# Minibinder design against a 4-hydroxybenzoyl-CoA thioesterase domain protein

The target was the 4-hydroxybenzoyl-CoA thioesterase domain protein from Sandaracinus amylolyticus.

Target sequence: MDGAGGARMSGVDRGLREKPPDDAVIVDLEVPFHDVDPLLVAWHGHYYKYFEIARQALQRRHRVDAPDLVSLGFHWYVIETRSRHVSPLRYGEPFSVKAWFCERDPRIGIAYEVVSKKTGKRAARGVTVLVTTRPDGEMLLETPREILERISPS

Starting binder: SLSEEQKKELEEVKKKLEKVLEELAKYDKVTANDIIQGLQKVADSNEGKKPVDLVYEVAHKIDELDDKAIEENGGYIAIDEAREIIKEVFEAQ

Co-folded model of the target and the binder:
Amino acid sequence: MDGAGGARMSGVDRGLREKPPDDAVIVDLEVPFHDVDPLLVAWHGHYYKYFEIARQALQRRHRVDAPDLVSLGFHWYVIETRSRHVSPLRYGEPFSVKAWFCERDPRIGIAYEVVSKKTGKRAARGVTVLVTTRPDGEMLLETPREILERISPS
Amino acid sequence: SLSEEQKKELEEVKKKLEKVLEELAKYDKVTANDIIQGLQKVADSNEGKKPVDLVYEVAHKIDELDDKAIEENGGYIAIDEAREIIKEVFEAQ
């Protein structure tokens, strides 16, 4: 099941579907006025910002935030973002975003789950795929050990 | 207690969802991601209209079905099962 069939069940596909681990980062947010359409529903494009807030918290926890990566001699470059939206969030609705690493090598995958704190319903899932580059833009074909050590499960 | 205009809008959106599934039925295996992506395109093209709430109800039920599909069906969704979800959601009007 996990072997060759995994090509259709890639890290992105798994990241959109797997349960958050117990150590996922959680951030609590509220839908701001600027994110809603005339029916007071958050437009799905703004979920990228919600994902990014949770990603920042995850990267800081693991000391792989942008300044940390620069100090190590690396950058992360986003090459793909996916999301699926399964229920709406409305103006002022409190929600949580969980973030965790779903792929660590040869690329970085960060998965997200968005849940309404009002209803308990999942609003969205997301995945960000990053590649590691050197400062000159050279894309690395695998994740450097310095990064792997910081993001390894405890 | 829907108006004739509202019933027409519902039927148009329902047909768009059924078309999504008809196109996906051409593939040997289909995942919840495939279905929900198609649903999102319908929601985007009907943004601001009331029937979009039903599109999200369908998406939510597919998302719930996906949890079972991962454990029981290798992560695949039967198209006929998705068709029944559309039928149930739109008939509950």

All structures and binding effects were computed, not measured.

## D53Y/D67E/I70L/G74E

Binder Asp53 formed a salt bridge with target Arg90, Asp67 grazed Arg122, Ile70 packed against Arg17, and Gly74 had no steady contact. The predictions pointed to a gain in affinity, and this candidate became the baseline. Tyr53 packed against target Leu39 and Val41, Glu67 formed a salt bridge with Arg122, Leu70 stayed on Arg17, and Glu74 remained free. Hydrophobic packing and the longer acid's reach may both have helped.

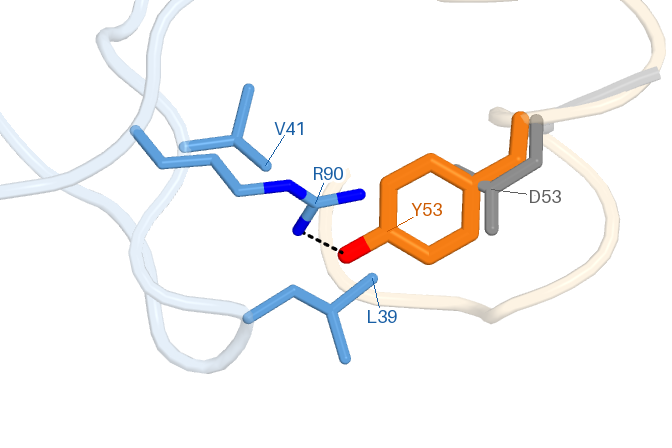
D53Y near target Leu39, Val41 and Arg90, with the old side chain gray, the new one orange and target residues blue. Each close-up shows one of several predicted models, with close polar atoms joined by dashes; a bond that most other predictions lack is treated as absent in the text.

## K29L/E67I

Binder loop residue Lys29 brushed target Ala4 and Arg8, while Glu67 paired with Arg122. For predicted binding, the change was detrimental. Neither replacement made steady contact, and the lost salt bridge was a plausible cause.

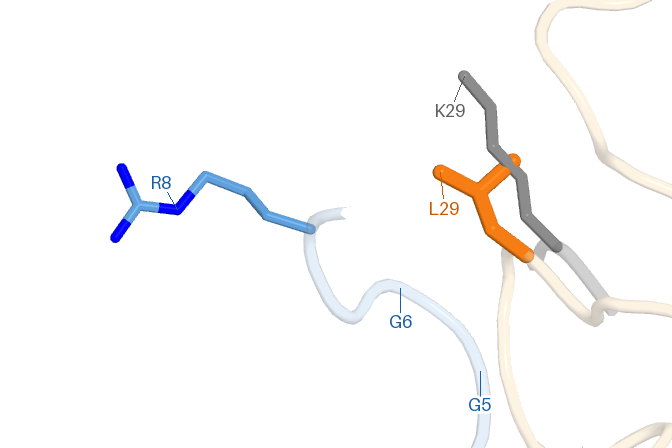
K29L near target Gly5, Gly6 and Arg8.

## V30I/Q40F/A59F/H60F

Binder Val30 had no steady contact, Gln40 packed against target His85, and Ala59 against Val86. His60 shared a backbone hydrogen bond with Val86 and touched Lys121. In this variant, the modelled interaction was greatly weakened, with no reliable binding pose. Three new rings may have crowded the target strand and adjoining loop.

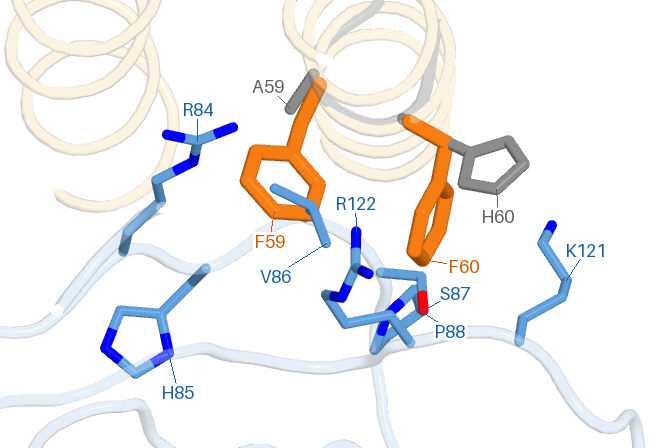
H60F and A59F, overlaid on the baseline pose, beside target Arg84 through Pro88, Lys121 and Arg122.

## Y27I

Binder Tyr27, in a loop, lay against target Asp2, Gly3 and Ala4. The predicted outcome was a large loss of affinity. No dependable pose emerged, suggesting that branched isoleucine could not replace the flat ring against the target's N-terminus or within the binder's own fold.

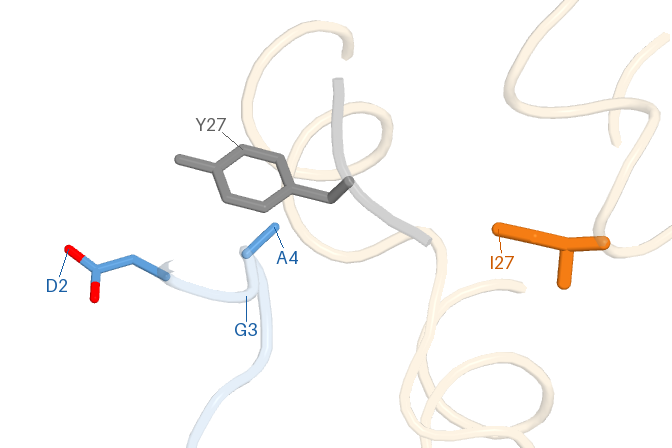
Y27I, overlaid on the baseline pose, near target Asp2, Gly3 and Ala4.

## Q40T/E47H/Y53E/Y56Q

Binder Gln40 touched target His85, and Glu47 sat near the like-charged Asp37. Tyr53 covered Leu39 and Val41, and Tyr56 covered His85, Ser87 and Pro88. The computed result was a steep drop in affinity, without a trustworthy pose. Losing two aromatic surfaces perhaps outweighed any relief of charge repulsion.

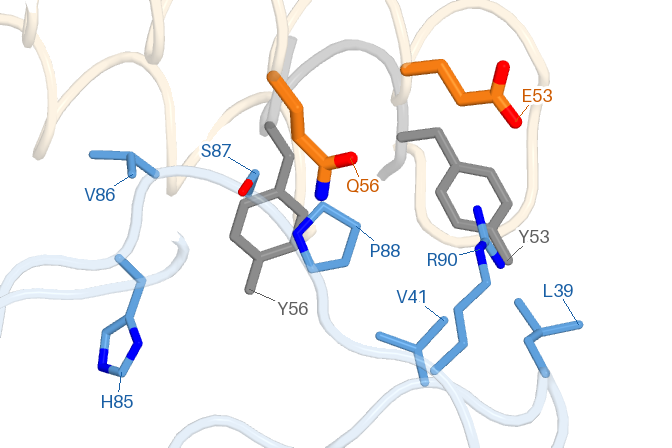
Y56Q and Y53E near target Leu39, Val41, His85 through Pro88, and Arg90.

## D34E/K49F

Binder Asp34, in helix 2, packed against target Ala4, and Lys49, in helix 3, grazed Leu39. As far as predicted binding went, the pair was highly detrimental. The binder could not be placed with confidence, and the earlier contacts offered no clear explanation.

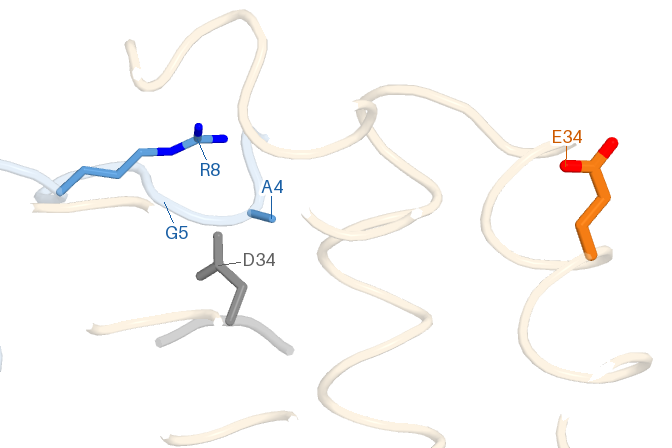
D34E, overlaid on the baseline pose, near target Ala4, Gly5 and Arg8.

## Y53D

This mutation restored the starting residue where binder Tyr53 packed against target Leu39 and Val41. The modelled interaction was much weaker, with no settled pose. As a lone mutation, it suggested that this nonpolar patch suited a ring better than an acid, despite aspartate's original pairing with target Arg90.

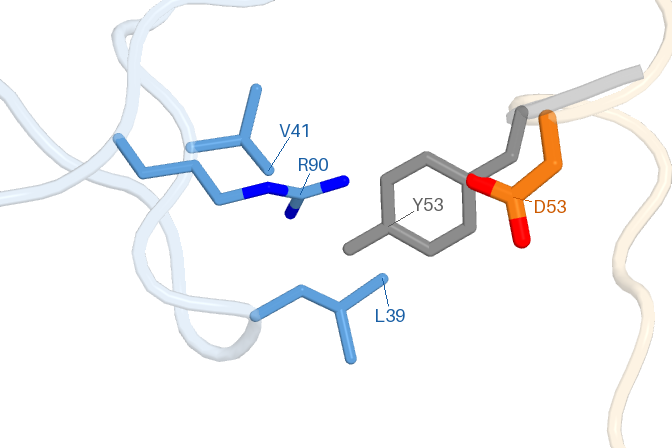
Y53D near target Leu39, Val41 and Arg90.

## K49I/K50M

Binder Lys49 and Lys50 each made only glancing contact with target Leu39. The prediction was a loss of affinity. Ile49 packed against Leu39, but Met50 found no steady partner. Binder Tyr27 lost target Gly3 and binder Asn33 lost target Arg17, which may have offset the added packing.

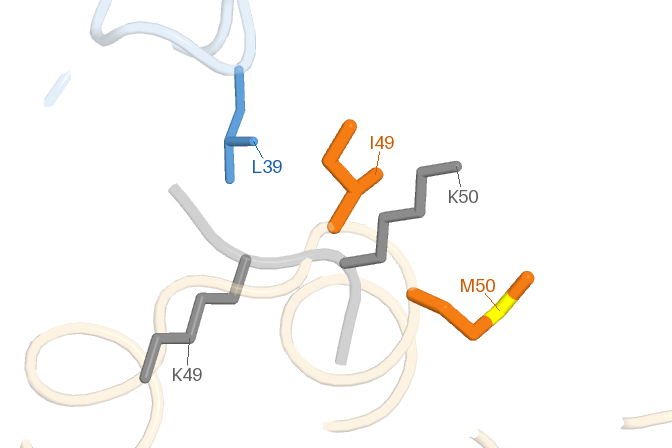
K49I and K50M beside target Leu39.

## Y27L/Q40T/V52W/E67Q

Binder Tyr27 lay on the target's N-terminus, Gln40 touched His85, Val52 brushed Leu39, and Glu67 paired with Arg122. The modelling indicated a large fall in affinity. Leu27 and Trp52 made no steady contact, Thr40 hardly reached His85, and Gln67 hydrogen-bonded to the Arg17 backbone instead. Binder His60 also lost its backbone bond to target Val86, so the damage was probably spread across the interface.

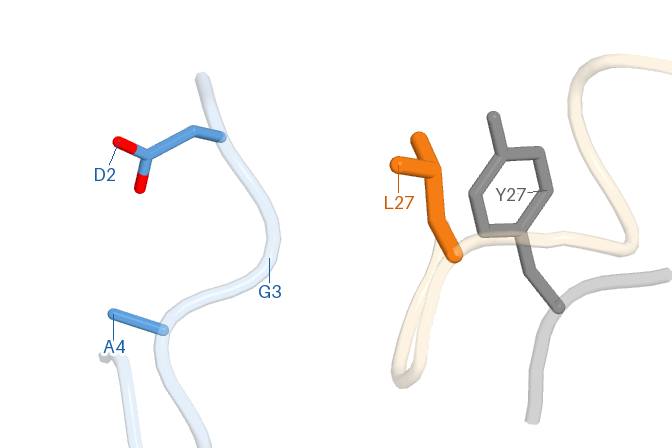
Y27L near target Asp2, Gly3 and Ala4.

## Q40N/K49F

Binder Gln40 packed against target His85, and Lys49 skimmed Leu39. For predicted binding, this pair was beneficial and became the baseline. Asn40 touched target His44 and His85 and hydrogen-bonded to the His85 backbone. Phe49 packed against Leu39 as binder Tyr53 left it, and binder Tyr56 gained a hydrogen bond to target His44. The shorter amide apparently fitted the strand well, though neither mutation was tested alone. Phe49's presence here implicated D34E, or the combination, in the D34E/K49F result.

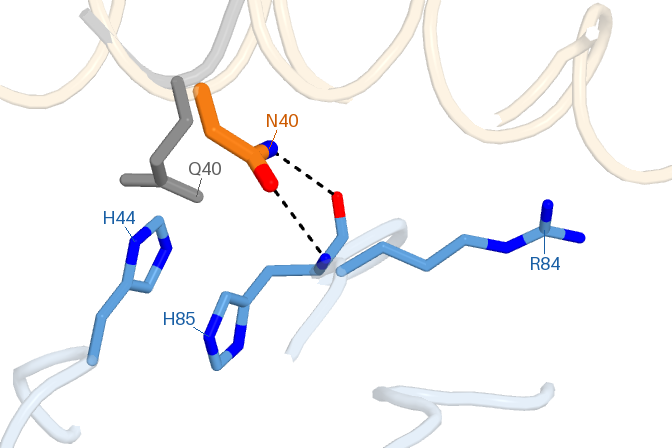
Q40N near target His44, Arg84 and His85.

## L24T/K29Y/F49W/A59T

Binder Leu24 had no steady target contact, Lys29 grazed target Asp2, Phe49 packed against Leu39, and Ala59 against Val86. In this variant, the predicted interaction was sharply weakened. Trp49 and Thr59 kept those partners, Thr24 and Tyr29 had none, and binder Asp63 lost packing against target Arg122. These modest shifts did not explain so large a drop.

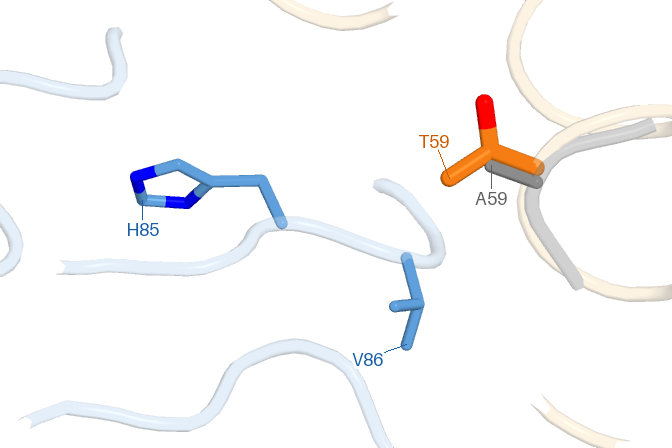
A59T beside target His85 and Val86.

## D63I/E67L

In helix 3, binder Asp63 formed salt bridges with target Arg84 and Arg122, and Glu67 with Arg122. The predicted outcome was a major loss of affinity, with no credible pose. Hydrophobic replacements probably left these arginines short of charge partners.

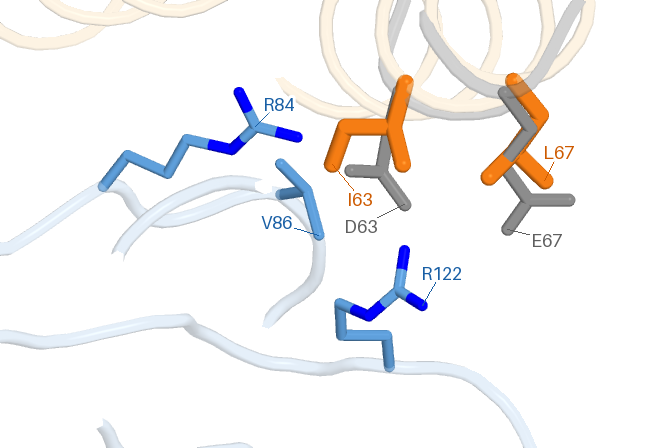
D63I and E67L, overlaid on the baseline pose, near target Arg84, Val86 and Arg122.

## K29Y/N33R/A59F/L70Y

Binder Lys29 brushed target Asp2, Asn33 hydrogen-bonded to Asp13 and Arg84, Ala59 touched Val86, and Leu70 touched Arg17. The calculations suggested far lower affinity and gave no reliable pose. Arg33 may have been repelled by the target's arginines, and the added rings may not have fitted.

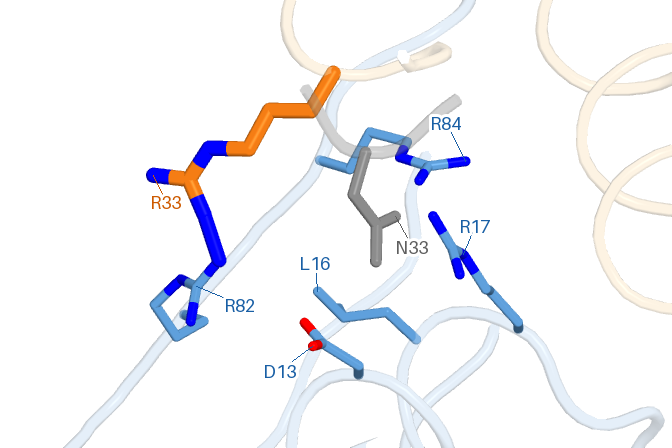
N33R near target Asp13, Leu16, Arg17, Arg82 and Arg84.

## I36M/D66Q

Binder Ile36 packed against target Arg84 and Val86, while Asp66 formed salt bridges with Arg17 and Arg84. For modelled binding, the change was severely detrimental, leaving the pose uncertain. Neutral glutamine could not form salt bridges, and flexible methionine may have packed less snugly.

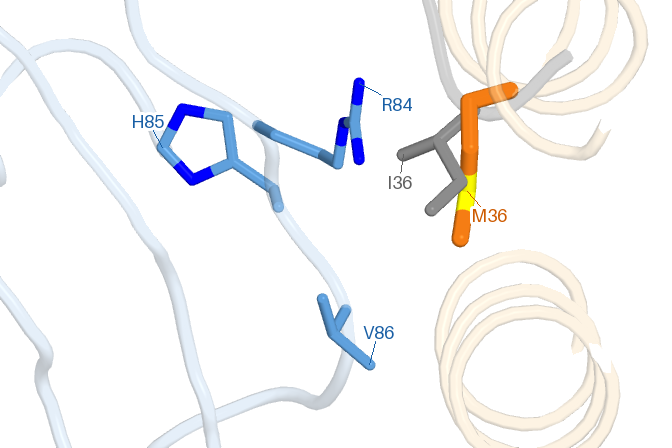
I36M near target Arg84, His85 and Val86.

## V30A/L70F

Binder Val30 had no steady target contact, and Leu70 rested against target Arg17. The predicted interaction was greatly weakened, with no convincing pose. A ring may have been too bulky beside Arg17, or alanine may have loosened the binder's loop.

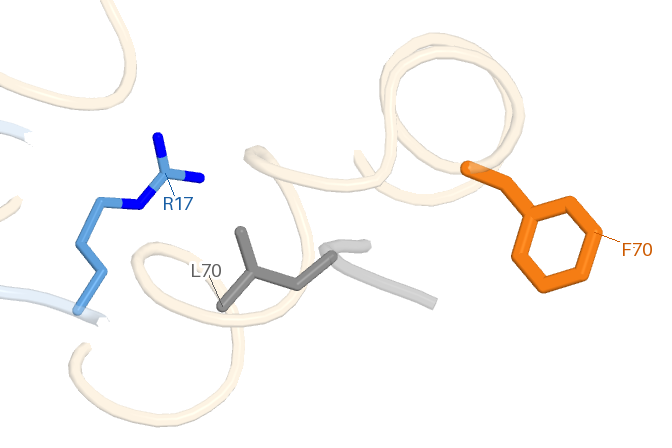
L70F, overlaid on the baseline pose, beside target Arg17.

## G75E

Binder Gly75, in a loop, hydrogen-bonded to target Arg17 through its backbone. The predicted outcome was a gain of affinity, and the mutation was kept. Glu75 packed against target Met9, binder Glu74 took over the backbone bond to Arg17, and binder Leu70 added contact with target Glu18. With no new salt bridge, the benefit probably came from packing and a resettled loop.

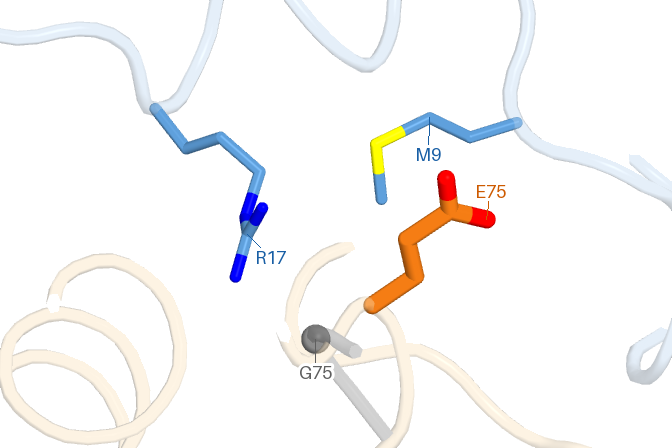
G75E near target Met9 and Arg17.

## Final design

The best design carried Q40N/K49F/D53Y/D67E/I70L/G74E/G75E. It was predicted to bind far better than the start, with a confidently modelled interface.

Final binder: SLSEEQKKELEEVKKKLEKVLEELAKYDKVTANDIIQGLNKVADSNEGFKPVYLVYEVAHKIDELDEKALEENEEYIAIDEAREIIKEVFEAQ

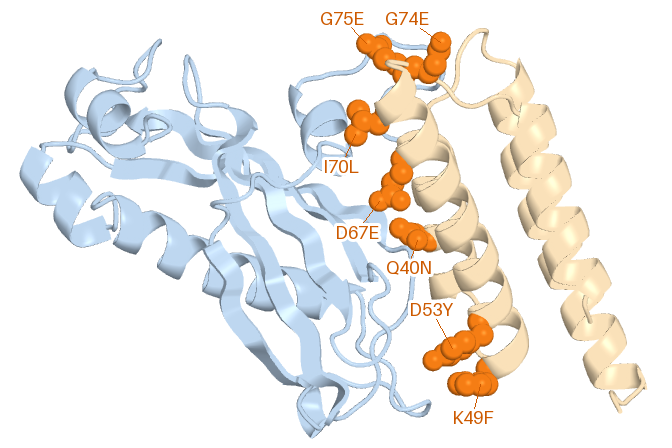
The final complex, with the target pale blue, the binder pale orange and side chains differing from the start as orange spheres.

## What the predictions favored

The predictions favored acids at binder positions 63, 66 and 67, facing target Arg17, Arg84 and Arg122. Around target Arg84 through Pro88, they favored small amides at binder 33 and 40, compact packing from Ile36 and Ala59, the ring of Tyr56, and the backbone bond from His60.

At the edges, the preferred binder residues were Tyr27 on the target's N-terminus, Phe49 on Leu39, Tyr53 (finally on Pro88), Leu70 on Arg17, and Glu75 on Met9. Only positions 27, 53 and 75 were tested singly, so the other preferences remained tentative.

The changes to avoid were removing those acids, replacing the interface tyrosines with nonaromatic residues, placing arginine at binder 33, and adding bulk at 59 or 70.